Designing a minibinder against a bacterial glutaredoxin

The site on this bacterial glutaredoxin poses a mixed chemical problem. Tyrosine rings, a cysteine and valines lie among positively charged arginines and exposed loop backbone, so a binder has to cover nonpolar surface without leaving polar groups buried and unpaired. All structures and effects on binding described here are computational predictions, not experimental measurements.

The target sequence is: MADVKIYVTEYCGYCKMAERLLTELNIAYEEIDVTHDVEQRKALVEITGKRTVPQIFIRDEPIGGYTDLKALQDSGKLAELFPS

The starting binder, 94 residues long, is: SEDDVTEEEIEEVRKEFPEDHWVKVYKSLKKSAKKRGLDLSAEDLREALRNIRKIQEKEGGAPFEYEVEVNGKEYIVKPDGAEMKIRLKGEPED

Co-folded model of the target and the binder:
Amino acid sequence: MADVKIYVTEYCGYCKMAERLLTELNIAYEEIDVTHDVEQRKALVEITGKRTVPQIFIRDEPIGGYTDLKALQDSGKLAELFPS
Amino acid sequence: SEDDVTEEEIEEVRKEFPEDHWVKVYKSLKKSAKKRGLDLSAEDLREALRNIRKIQEKEGGAPFEYEVEVNGKEYIVKPDGAEMKIRLKGEPED
Repeated sequence: MADVKIYVTEYCGYCKMAERLLTELNIAYEEIDVTHDVEQRKALVEITGKRTVPQIFIRDEPIGGYTDLKALQDSGKLAELFPS
Repeated sequence: SEDDVTEEEIEEVRKEFPEDHWVKVYKSLKKSAKKRGLDLSAEDLREALRNIRKIQEKEGGAPFEYEVEVNGKEYIVKPDGAEMKIRLKGEPED
């Protein structure tokens, strides 16, 4: 199981940006497409309070979306979570 | 072209929306609007794209559905499989 899960829908530019960032950093992730899964989208809102994708989880902890992932990278915290 | 999208329409979208997926959104919205009998011009559809992009930028992501205003009317836009569907706000889904 990958340590990162990213919930996405189709037609989502920020989802592609988040996946590209993870790929460039060699961080494995599991993509979960919720375009057709109304119940899963409702569950995400209940867990995170957010109605947008991407929604990114690191080791089962929601960290937010693309801008939050980018902030973790820029601060150096993402490197601490995934040391090479 | 499929579903009456001209090369001129595609060129106009690419001028304003450089990312490749916007042409797909445009085509899907035009197809959906036609099926629902909505009278949306090429400029109206580009205005919808502008509003969709602004919402994404404001929220830092893509919501599960969009409320967009075009020509004083409000529409609901949402992904549904390989399509991006549009309907007048207050009308039932199909």

At the start, a binder loop lies along the target. Its A62 rests on the target's C12, its P63 on T52, and its F64 on T9, R41, R51 and V53. Main-chain hydrogen bonds join A62 to V53 and F64 to R51, while the binder's V25 and M84 cover the target's Y11. Each mutant is made from the best design so far, called the template, and is compared with it. All edits are in the binder.

The first mutant changes V to F at position 25, A to L at position 62 and F to D at position 64. The modelled interface deteriorates. No reliable bound arrangement emerges, so there are no new contacts to inspect. The edits enlarge the side chains facing the target's Y11 and C12 and replace a ring with a short acid, but their effects cannot be separated.

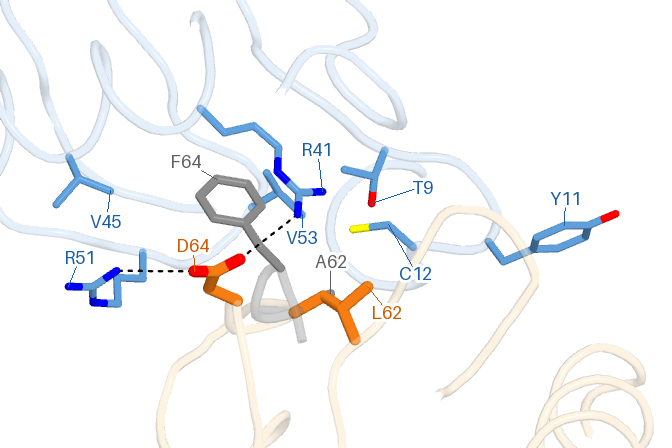
F to D at position 64 and A to L at position 62, with old side chains gray, new ones orange, and target residues including C12, R41 and R51 blue. Throughout, dashed lines are the polar contacts of just the one model drawn; the description keeps to bonds found in a majority of the models.

The next combines S to G at position 28, E to L at position 59 and F to R at position 64, and is predicted to weaken binding. Its placement is uncertain. Arginine would bring positive charge near the target's R41 and R51, and glycine may loosen the binder's second helix.

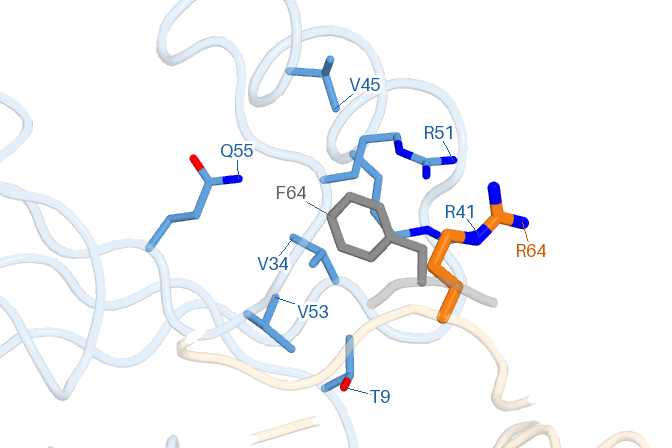
F to R at position 64, with the target's R41, R51 and V53.

Changing Q to R at position 56, E to V at position 59 and F to L at position 64 gives a predicted loss. In the template, Q56 and E59 lean from the third helix onto the target's Y14 and T52. Leucine keeps position 64 nonpolar, yet with those helix residues also altered, no dependable complex results.

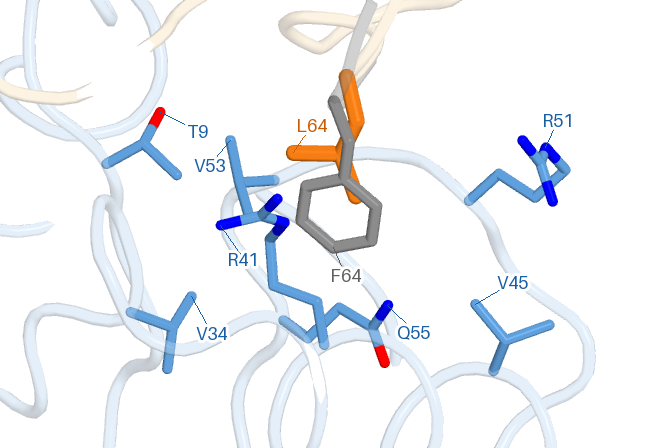
F to L at position 64, with the target's T9, R41 and V53.

With G to I at position 60, P to L at position 63 and F to Q at position 64, the modelled interface deteriorates. All three lie in the contact loop, and the binder's location becomes unclear. Glycine permits unusual backbone angles and proline restricts them, so replacing both may reshape the stretch that meets the target's T52 and V53.

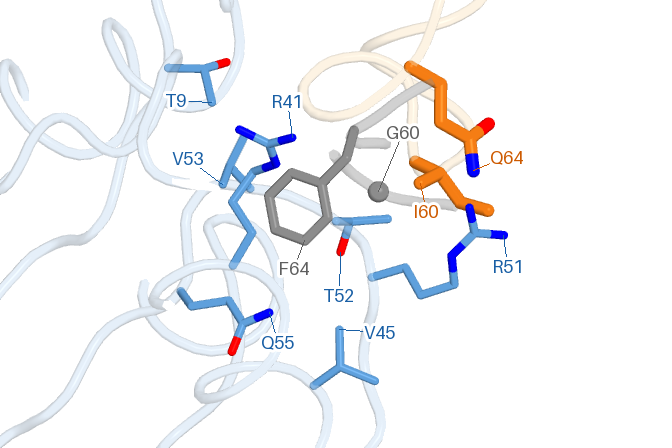
F to Q at position 64 and G to I at position 60, with the target's R51, T52 and V53.

Pairing E to M at position 57 with F to I at position 64 is predicted to weaken binding. The template's E57 only grazes the target's Y14, whereas F64 is well embedded. Isoleucine branches near the backbone and may fit poorly where a flat ring lay, though no trustworthy structure is available to check this.

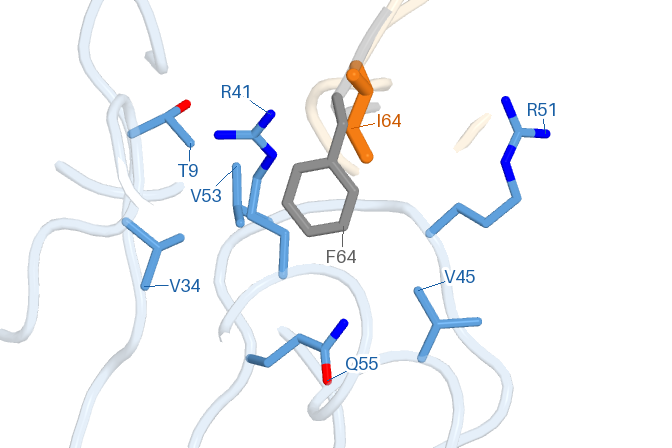
F to I at position 64, with the target's R41, V45 and V53.

A mutant with F to V at position 64 and E to Q at position 83 brings a predicted loss, again without a settled placement. The binder's E83 sits on a strand at the fringe of the target's Y11, which makes the smaller side chain at position 64 the likelier cause.

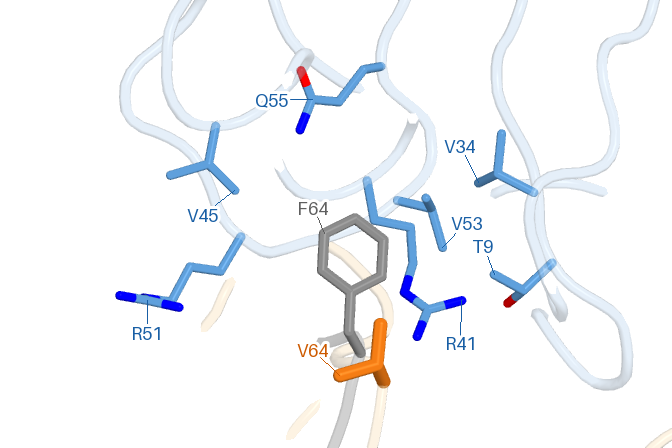
F to V at position 64, with the target's T9, R51 and V53.

Next come K to W at position 24 and G to F at position 61, and the modelled interface deteriorates. The template's K24 skims the target's Y11, and its G61 lies lightly against Y14, T52 and V53. Large rings might be expected to add packing here, but no convincing complex forms.

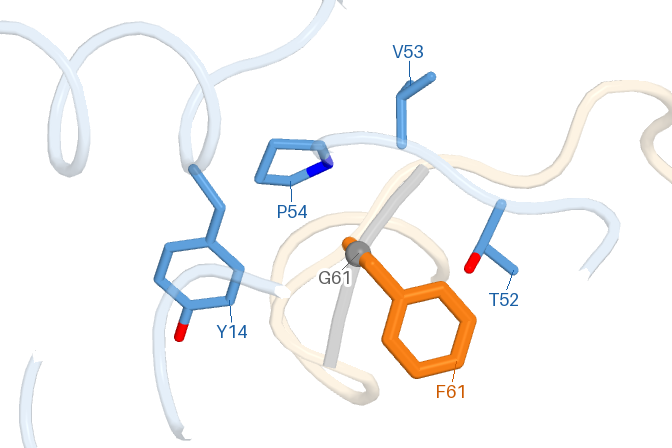
G to F at position 61, with the target's Y14, T52 and V53.

Changing E to M at position 59, G to A at position 61 and A to T at position 62 leaves predicted binding about the same. M59 keeps the contact with the target's T52, A61 joins it there, and T62 packs against V53 as well as C12. The binder's P63, however, comes off T52, so packing seems mostly redistributed. The template stays as it is.

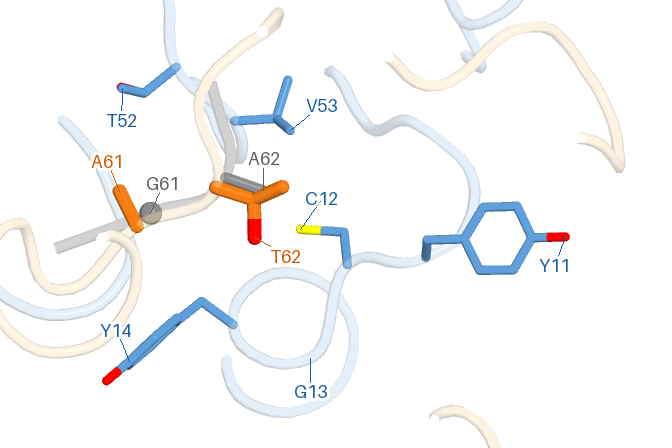
A to T at position 62 and G to A at position 61, with the target's C12, T52 and V53.

For K to M at position 24 with G to F at position 61, the result is a predicted loss. The binder cannot be placed reliably. Both mutants carrying F61 fare this way while the one with A61 holds level, suggesting that this part of the loop has room only for a small residue.

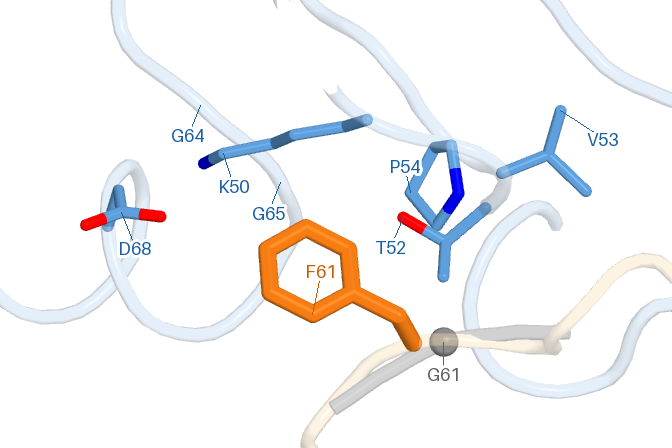
G to F at position 61, with the target's K50, T52 and P54.

Combining S to M at position 28, E to R at position 57 and F to E at position 64 is predicted to weaken binding. The two helix positions hardly reach the target's Y11 and Y14 in the template. Losing the ring may matter more, but the mutant's geometry is too uncertain to say.

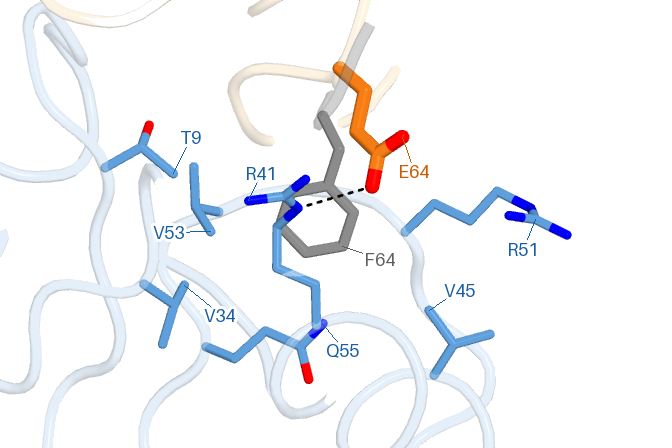
F to E at position 64, with the target's R41, R51 and V53.

With G to Q at position 60 and A to N at position 62, the modelled interface improves. Where glycine only brushed the target's Y14, Q60 reaches T67. N62 retains the C12 packing and the main-chain bond to V53, and adds a hydrogen bond to the backbone of the target's Y11. Its short amide seems well suited to pairing with an exposed peptide group, although either edit could supply the gain. Both enter the template.

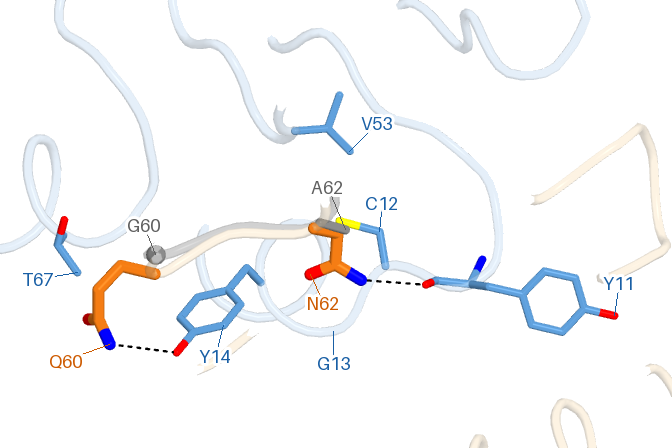
A to N at position 62 and G to Q at position 60, with the target's Y11, C12 and T67.

On this template, Q to M at position 56 and N to E at position 62 produce a predicted loss. Position 56 stays marginal to the target's Y14. E62 holds the main-chain bond to V53 but gives up both the Y11 hydrogen bond and the C12 packing, plausibly because a longer, charged side chain suits this spot poorly. Elsewhere, the binder's E59 gains contact with T52, and its F64 trades T9 for V45.

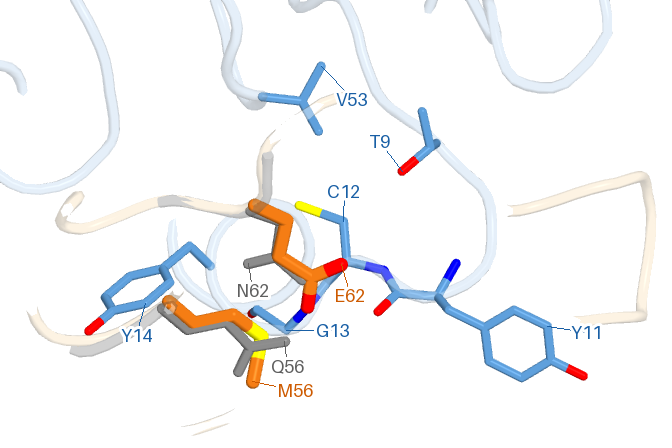
N to E at position 62 and Q to M at position 56, with the target's Y11, C12 and Y14.

The next mutant has V to F at position 25, N to V at position 62 and F to D at position 64. It is predicted to strengthen binding greatly, and becomes the template. F25 lies against the target's Y11, now joined by the binder's H21, while M84's packing and A82's backbone bond there disappear. V62 loses the Y11 hydrogen bond but keeps C12 and V53, and its backbone bonds to the target's R41. D64 gives up the ring's wider contacts and the main-chain bond to R51, but touches both arginines and forms a salt bridge with R51. The binder's E59 and Q60 settle on T52 and Y14, and its K78 no longer sits near the like charge of R41.

The first mutant also carries F25 and D64, and differs from this one only at positions 60 and 62. An edit seen in a losing combination can therefore belong to a winning one when its neighbours change.

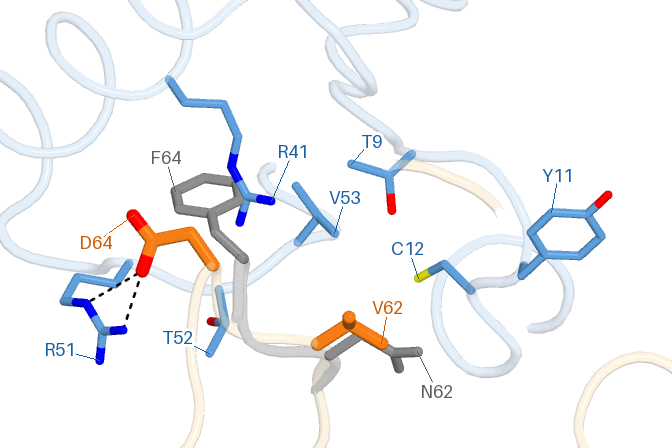
N to V at position 62 and F to D at position 64, with the target's C12, R41 and R51.

After V to A at position 62, D to E at position 80 and A to L at position 82, the modelled interface deteriorates. A62 keeps its backbone bonds but falls short of the target's C12, and the longer E80 loses the hydrogen bond that D80 made to H36. The binder's E59 also leaves T52. L82 spreads from the target's Y11 onto E10 and T35, and the binder's K24 meets Y11, but this extra packing apparently cannot compensate.

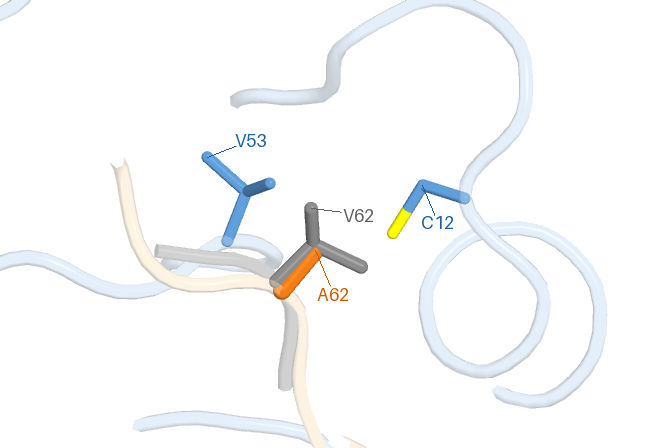
V to A at position 62, with the target's C12 and V53.

Changing V to N at position 62, D to F at position 64 and D to N at position 80 yields a predicted gain. N62 recovers its bond to the target's Y11 backbone. F64 exchanges the salt bridge for packing across R41, V45, R51, T52 and V53, and restores the main-chain bond to R51. N80 still bonds to H36, while the binder's E59 loses its T52 contact and Q60 a hydrogen bond to Y14. All three edits are carried forward. Only F25 and N80 distinguish this mutant from the earlier template with Q60 and N62, so its predicted advantage over that design lies in one or both.

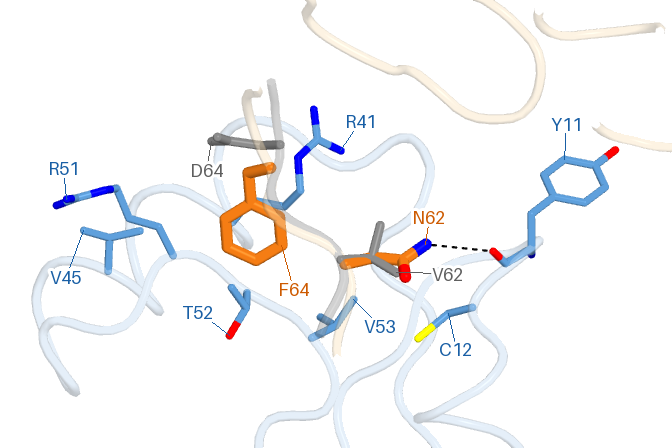
V to N at position 62 and D to F at position 64, with the target's Y11, V45 and R51.

A mutant with F to I at position 25, E to D at position 59 and Q to L at position 60 shows a large predicted loss. I25 still meets the target's Y11, D59 drops an already faint contact with T52, and L60 touches T67 as well as Y14. These contacts do not explain so steep a fall. Removing the ring beside Y11 may contribute, as may placing aspartate, a poor helix former, in a helix.

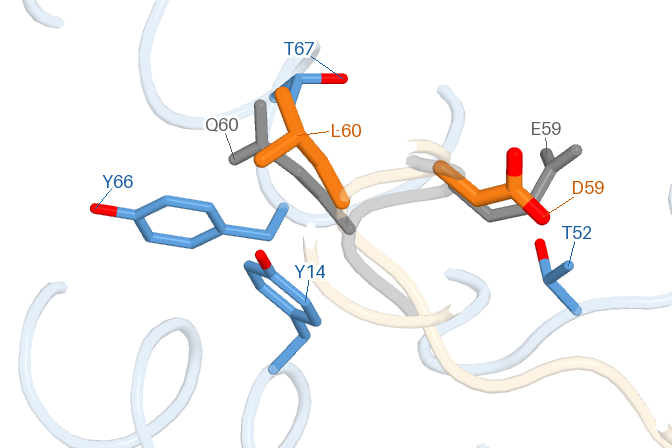
Q to L at position 60 and E to D at position 59, with the target's Y14, T52 and T67.

The best design overall differs from the start by V to F at position 25, G to Q at position 60, A to N at position 62 and D to N at position 80. Its interface is modelled with confidence, and its predicted binding is far stronger than that of the starting binder.

Its sequence is: SEDDVTEEEIEEVRKEFPEDHWVKFYKSLKKSAKKRGLDLSAEDLREALRNIRKIQEKEQGNPFEYEVEVNGKEYIVKPNGAEMKIRLKGEPED

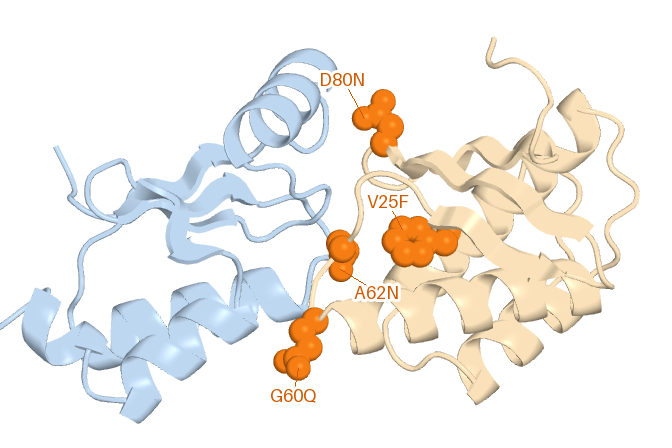
The whole final complex, with the target pale blue, the binder pale orange and side chains that differ from the start as orange spheres.

For this target, the predictions favor a binder loop whose backbone pairs with the target's V53 and R51. Position 62 does best with a compact side chain that stays on C12, either asparagine, which also bonds to the Y11 backbone, or valine. Position 64 favors phenylalanine lying among the target's arginines and valines. Aspartate paired with R51 is an alternative, though it succeeds here only alongside F25, Q60 and V62.

Around that loop, the predictions favor phenylalanine at position 25, with H21 and A82, to cover the target's Y11, glutamine at position 60 against Y14, proline at position 63 against T52, and a short hydrogen-bonding side chain at position 80 for H36. They argue against a large ring at position 61, leucine or glutamate at position 62, glutamate at position 80, and aliphatic or long polar replacements at position 64. Because every mutant carries several edits, each of these preferences is an inference that depends on the surrounding residues.